# Designing an antibody Fv against a trypanosome yippee-like protein

The target is Protein yippee-like from Trypanosoma congolense: MVQRFRVLMGGSEGYSCRRCGAHLCDVGDVISREFRGKHGKAYLVNRCFNFYFGPPEEKELRTGKHIVRDTFCSNCDAYFGWTYDFAYEDKQRYKISRFVMERKLLQLVSVPPPSPTGGEVAT

The starting Fv, numbered sequentially along each chain: VH: EVQLVESGGGLVQPGGSLRLSCAASGFTFRLYYMHWVRQAPGKGLEWVASILPVVGLTYYADSVKGRFTISADTSKNTAYLQMNSLRAEDTAVYYCARDYGSPFDYWGQGTLVTVSS VL: DIQMTQSPSSLSASVGDRVTITCRASQRVYGNNLVAWYQQKPGKAPKLLIYSASRLQSGVPSRFSGSRSGTDFTLTISSLQPEDFATYYCQQYDYGGPWTFGQGTKVEIK

Predicted starting complex, target first:
Amino acid sequence: MVQRFRVLMGGSEGYSCRRCGAHLCDVGDVISREFRGKHGKAYLVNRCFNFYFGPPEEKELRTGKHIVRDTFCSNCDAYFGWTYDFAYEDKQRYKISRFVMERKLLQLVSVPPPSPTGGEVAT
Amino acid sequence: EVQLVESGGGLVQPGGSLRLSCAASGFTFRLYYMHWVRQAPGKGLEWVASILPVVGLTYYADSVKGRFTISADTSKNTAYLQMNSLRAEDTAVYYCARDYGSPFDYWGQGTLVTVSS
Amino acid sequence: DIQMTQSPSSLSASVGDRVTITCRASQRVYGNNLVAWYQQKPGKAPKLLIYSASRLQSGVPSRFSGSRSGTDFTLTISSLQPEDFATYYCQQYDYGGPWTFGQGTKVEIK
Repeated sequence: MVQRFRVLMGGSEGYSCRRCGAHLCDVGDVISREFRGKHGKAYLVNRCFNFYFGPPEEKELRTGKHIVRDTFCSNCDAYFGWTYDFAYEDKQRYKISRFVMERKLLQLVSVPPPSPTGGEVAT
Repeated sequence: EVQLVESGGGLVQPGGSLRLSCAASGFTFRLYYMHWVRQAPGKGLEWVASILPVVGLTYYADSVKGRFTISADTSKNTAYLQMNSLRAEDTAVYYCARDYGSPFDYWGQGTLVTVSS
Repeated sequence: DIQMTQSPSSLSASVGDRVTITCRASQRVYGNNLVAWYQQKPGKAPKLLIYSASRLQSGVPSRFSGSRSGTDFTLTISSLQPEDFATYYCQQYDYGGPWTFGQGTKVEIK
């Protein structure tokens, strides 16, 4: 995994919804950059913000059968990925409760070190 | 049309047992979390238990762990709450609810459980 | 576990008033936004109004809105109507549980 950005003192980096700019995850929560979505590169991330779920679906994925829910930006309704409710294959269960975020649907936002009242701060 | 219908409530003595049913229709039951939520007379809502029917994942409130068991029969589209060692404080209307996108978007009408001597 | 503390426990208001109900989470909720609001009238099941802190459920009048500031969540009724006299509950619905309700706020006619 190659990380091009790091948490800066008093600043932070995150992925935002490409359509509306709402913050969707922190860069520090990215677990893997070697996932694939419908349209290319995707990230596996530990948690998301400012989202809502679609209905659950049972799907046969490349790595086996899973129960998934699509994820949507709560600000603008844009689809940005999915979450794993369950993985039938034992070796895939590390994905449960984690999110796939499609890179094309995100925008990296780098916040420079702030003046005394800052922007987003990694916690 | 999504429908949830609870049944099995009634009067029971302390220490007794009761099984509630929640019959579901109008959606893919096996894939949705199903919940039991109770409301004591004149009181607020209290989450009790949840299940993901297709795989049997279950969760319980601390107040009922060890006494209540949630289960589901996906061939009947029905969730159950087996309540053992009932206490007076378990007296409530019991609702079942569906979890769509994590909030509870459909609720049954409720079934009353009264635990009294 | 996250505790949800509502305030006030009850309030009296007139038709047309702006009503604000607050729910404080004892710690951050999942995604900072997995909080719902429900309306319940006597003898009836709760009805979902707001999910994901600020999103209006389909069929719910636009006079209802929700917002978040940190761990404080707010339900606002911009102009109270006769059918809005009810008890309101917040709920955190953490991914995979536990699911926790506030104790409720009764809105009564003045």

All structures and outcomes here are computational predictions, and nothing was measured in an assay.

Round 1. Heavy S102->V replaces a CDR-H3 serine that only grazes target F53. The mutation is predicted to leave binding about unchanged. Valine finds no steady contact, so its extra hydrophobic surface probably goes unused. The starting design remains the parent, the best so far.

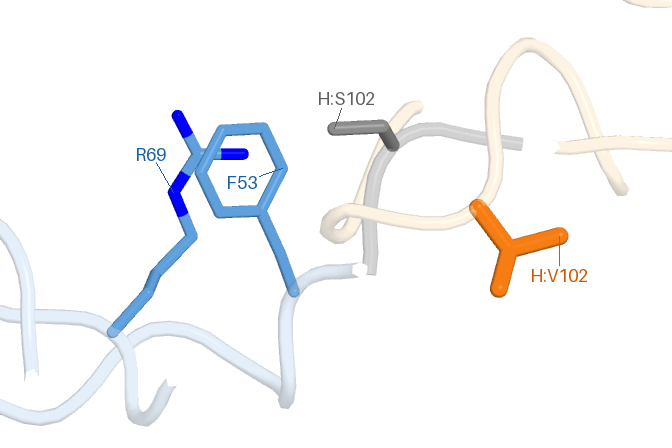
Heavy S102->V near target F53 and R69, with the old side chain gray, the new one orange and target residues blue. Each close-up shows one of several predicted models, with close polar atoms joined by dashes; the text counts only contacts that most of the models share.

Round 2. Heavy Y100->A + light L34->I changes residues lying against target P55 and F51, respectively. Put simply, the binder is expected to stick about as before. Alanine just brushes target F53 and R69, and isoleucine has no steady partner. Light G31 and N33 also lose their contacts with target N50 and F51. The contacts don't explain why this costs so little. The parent stays.

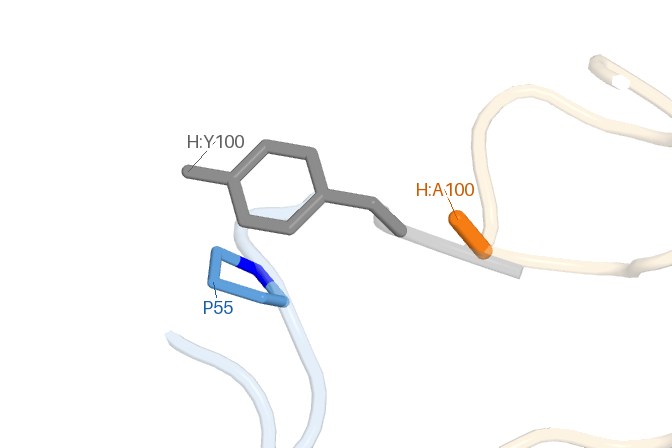
Heavy Y100->A beside target P55.

Round 3. Light R55->W replaces a CDR-L2 arginine that rests on target Y52 and S74, hydrogen-bonds to the S74 backbone and forms a salt bridge with D77. The tryptophan form is predicted to grip far less tightly and is dropped. The complex can no longer be modelled with confidence. Presumably a rigid, neutral ring cannot replace the flexible reach and positive charge that suit this site.

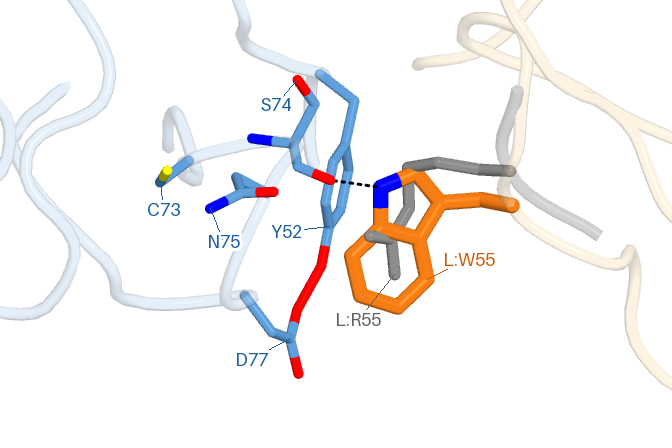
Light R55->W among target Y52, S74 and D77.

Round 4. Light D94->G removes a CDR-L3 side chain with no steady target contact. The predicted consequence is a gain in binding, and this becomes the parent. Glycine makes no contact either, so the interface offers no direct explanation. Extra backbone freedom might help seat the neighboring light Y95.

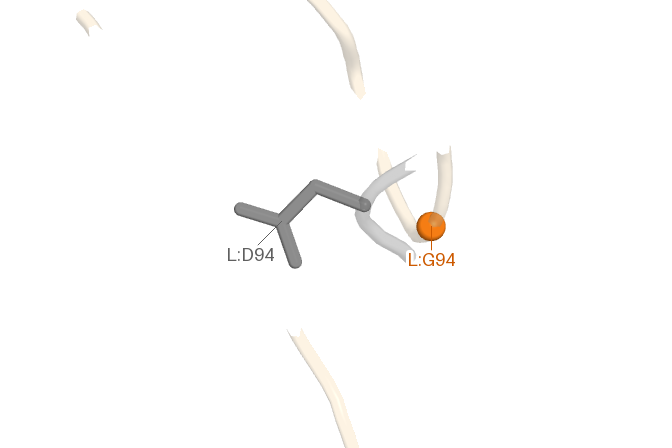
Light D94->G, with no target residue close enough to draw.

Round 5. Heavy Y32->F takes the hydroxyl off a CDR-H1 ring that sits on target P56. As I read the prediction, this is essentially a non-event for binding, and the parent stays. Phenylalanine sits on the same proline, suggesting that the hydroxyl adds little.

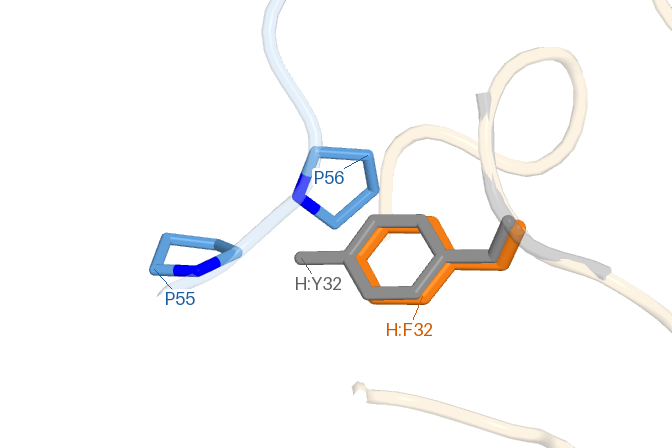
Heavy Y32->F beside target P55 and P56.

Round 6. Light Y51->V changes a framework tyrosine that packs against target Y52. With this mutation, predicted affinity falls, so it is discarded. Valine has no steady contact, and light R55 loses its hydrogen bond to the target S74 backbone. The ring probably both covers target Y52 and helps position the arginine.

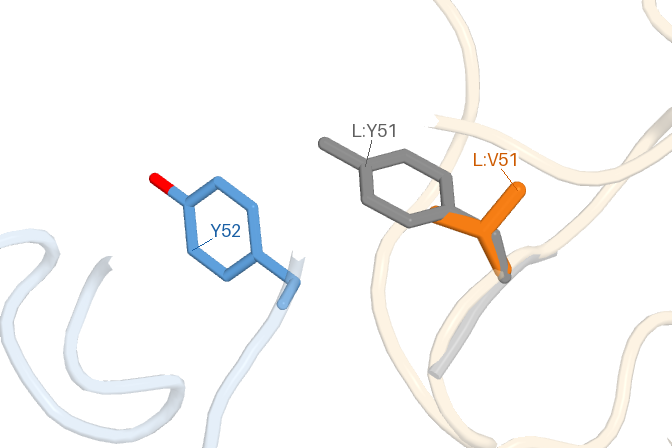
Light Y51->V beside target Y52.

Round 7. Light G31->A + Y51->F + Y95->K changes three contact residues. G31 makes a backbone hydrogen bond with target N50, and Y51 meets target Y52. Y95 lies against target F53, T83, S97 and F99 and hydrogen-bonds to T83. The combination is predicted to weaken binding and is not kept.

Alanine and phenylalanine preserve the old contacts, with alanine adding target F51. Lysine keeps the T83 bond and gains a salt bridge to target D85, but leaves F99 and approaches the positive R69. Light N33 trades its bond to the target F51 backbone for one to S74, and light R55 comes off target Y52. I suspect lysine suits this partly aromatic patch poorly, though no mutation is tested alone.

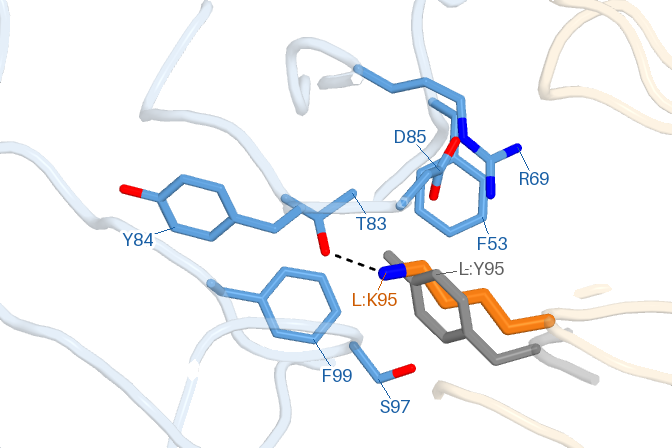
Light Y95->K among target F53, R69, T83, D85, S97 and F99.

Round 8. Light L34->Y enlarges a CDR-L1 leucine that, in the current parent, touches target F53. The binder is expected to stick much less tightly, and the parent stands. Tyrosine reaches both target F51 and F53, and light Y95 gains a bond to target D85, but light N33 and S52 lose their hydrogen bonds to the target F51 backbone. The larger ring may prop the loops away from that strand.

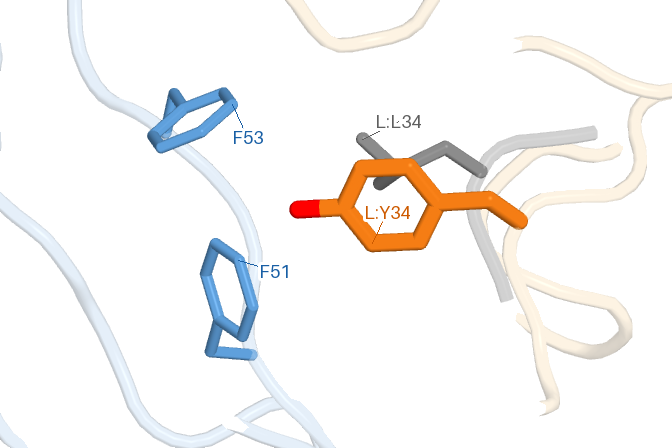
Light L34->Y beside target F51 and F53.

Round 9. In heavy P53->T + heavy D99->E + light W99->F, only the aspartate starts with any contact, a glancing one with target R69. This form is predicted to grip more tightly and becomes the parent. Glutamate, one methylene longer, makes a salt bridge with R69, while the other two positions still have no steady partner. Heavy Y33 gains packing and a hydrogen bond with target D85, and heavy V55 reaches target I67, although heavy L31 loses target P56, E57 and I67. The salt bridge is an appealing explanation, but the credit belongs to the set.

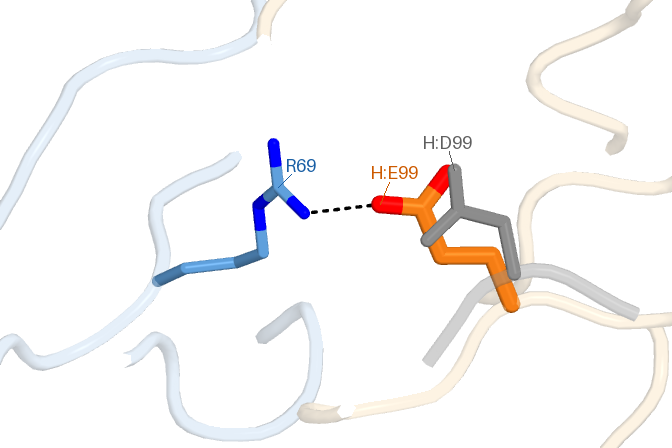
Heavy D99->E beside target R69.

Round 10. Heavy F29->N + V54->T makes two positions more polar. F29 has no steady contact, and V54 skims target E58, I67 and Y88. The computed result is a gain in binding, and both are carried forward. Neither new residue holds the target, but heavy L31 returns to target P56, E57 and I67, while heavy R30 loses its salt bridge with target E58. The benefit may come indirectly, through a resettled CDR-H1.

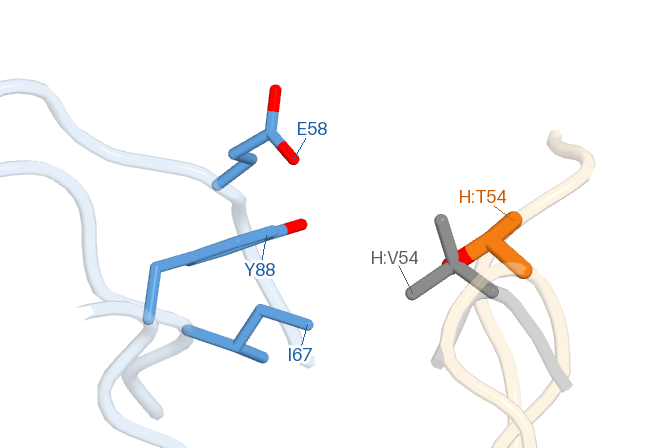
Heavy V54->T near target E58, I67 and Y88.

Round 11. Heavy L52->R + Y100->S replaces a leucine on target I67 and a tyrosine on target P55 and P56. I read the prediction as a large loss for binding, so the parent stays. No reliable pose emerges. Since alanine at heavy 100 was tolerated in round 2, I lean toward blaming the arginine, a charge set against a hydrophobic residue, but the two are not separated.

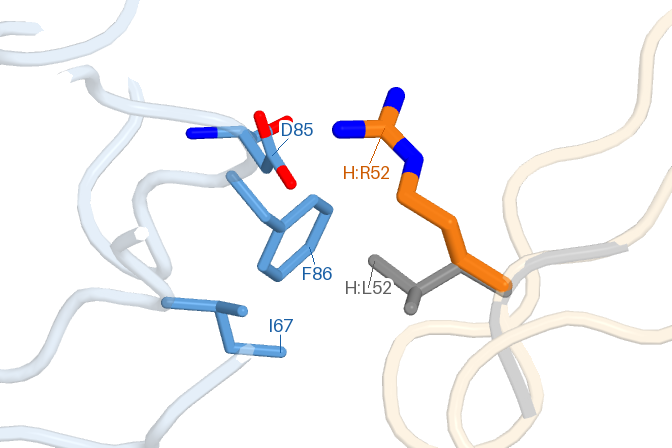
Heavy L52->R, laid onto the parent's pose, near target I67, D85 and F86.

Round 12. Heavy Y32->Q + E99->D changes a ring that now only brushes target P56 and shortens the glutamate paired with target R69. With these mutations, predicted affinity falls sharply, and they are discarded. The model cannot place the binder confidently. Losing the salt bridge, losing a ring that supports CDR-H1, or both could be responsible.

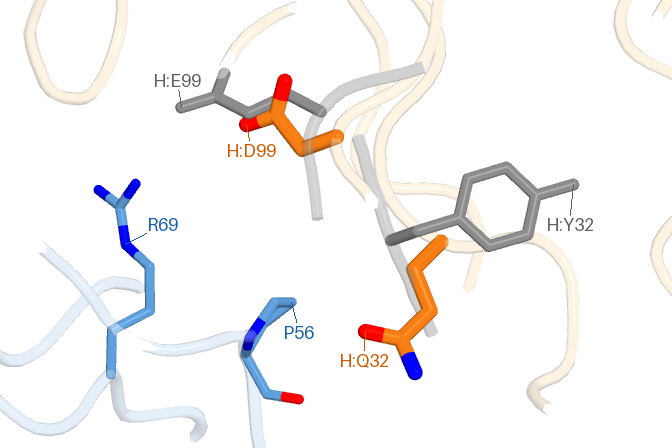
Heavy Y32->Q + E99->D, laid onto the parent's pose, near target P56 and R69.

Round 13. Heavy E99->D + heavy Y100->Q + light G97->Q alters the partner of target R69, the ring on target P55 and P56, and a glycine with no steady contact. Binding is predicted to be about unchanged, and the parent stays. Aspartate loses the salt bridge, heavy Q100 keeps only P55, and light Q97 finds no partner. Possible compensation comes from heavy Y33 reaching target P56 and light Y95 bonding to target D85. The bridge thus looks dispensable here, which points to heavy Y32->Q, alone or in combination, in round 12.

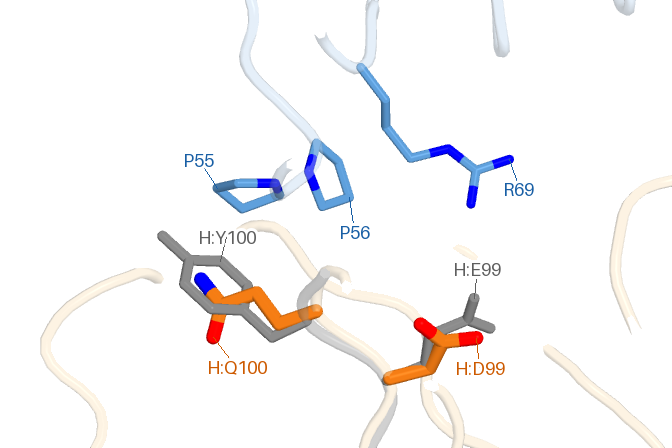
Heavy Y100->Q + E99->D near target P55, P56 and R69.

Round 14. Heavy L57->V shortens a CDR-H2 leucine that grazes target D85 and F86. The binder is expected to stick much as before, so the parent is retained. Valine settles against F86, but either aliphatic residue seems adequate there.

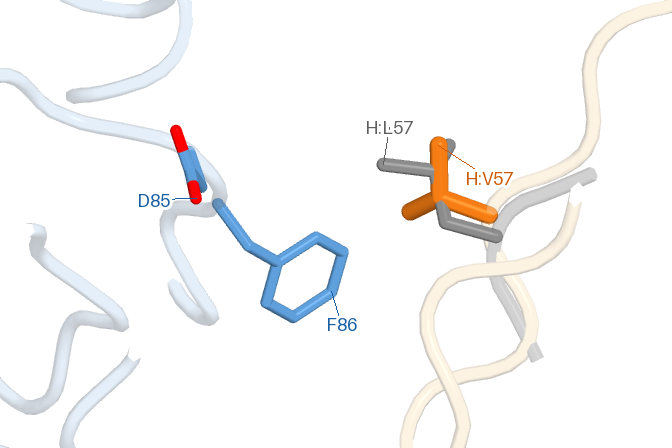
Heavy L57->V beside target D85 and F86.

Round 15. Heavy Y32->G + light G31->Q removes the ring near target P56 and adds a side chain to the glycine bonded to the target N50 backbone. This form is predicted to grip less tightly and is dropped. Heavy G32 still skims P56. Light Q31 packs against target F51 and F99 and bonds to the C48 backbone in place of N50. Either a shifted CDR-L1 or a looser CDR-H1 could account for the loss.

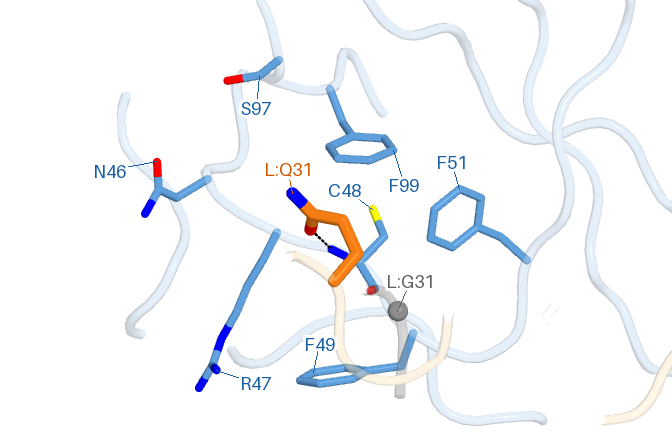
Light G31->Q among target C48, F49, F51 and F99.

The best design is the round 10 parent, predicted to bind far better than the start and with a confidently modelled interface. It carries heavy F29->N + P53->T + V54->T + D99->E and light D94->G + W99->F.

Its sequence: VH: EVQLVESGGGLVQPGGSLRLSCAASGFTNRLYYMHWVRQAPGKGLEWVASILTTVGLTYYADSVKGRFTISADTSKNTAYLQMNSLRAEDTAVYYCAREYGSPFDYWGQGTLVTVSS VL: DIQMTQSPSSLSASVGDRVTITCRASQRVYGNNLVAWYQQKPGKAPKLLIYSASRLQSGVPSRFSGSRSGTDFTLTISSLQPEDFATYYCQQYGYGGPFTFGQGTKVEIK

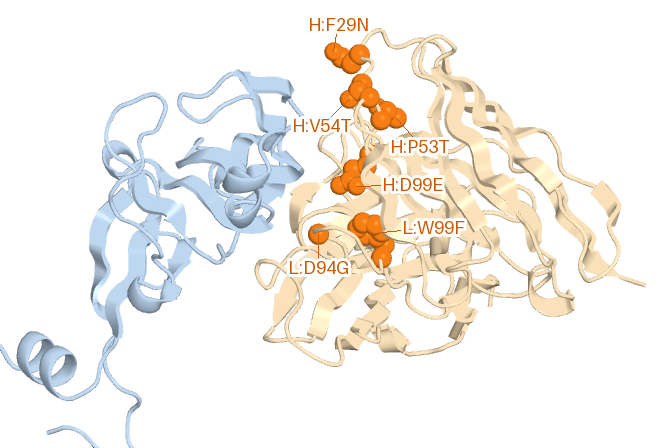
The final complex, with the target pale blue, the binder pale orange and side chains that differ from the start as orange spheres.

On the light chain, the predictions favor arginine at 55 for target S74 and D77, and an aromatic ring at 51 against target Y52. They also favor a leucine-sized residue at 34 and, less certainly, tyrosine at 95 over target F53, T83, S97 and F99. Light G31 and N33 supply hydrogen bonds to the backbone of target N50 and F51.

On the heavy chain, the favored design sets aliphatic L31, L52 and V55 around target I67, with Y33 bonding to target D85. Glutamate at 99 pairs with target R69 but appears optional, and a ring at 32 looks safest. Heavy 57, 100 and 102 tolerate some change, and every predicted improvement includes a mutation at a position with no steady contact.

The predictions argue against tryptophan at light 55, valine at light 51 and tyrosine at light 34. On the evidence of combined mutations only, they also discourage positive charge at heavy 52 or light 95. Extra contacts are a poor guide here, since several variants that add them while losing hydrogen bonds to the target's N50 or F51 backbone are predicted to bind less well.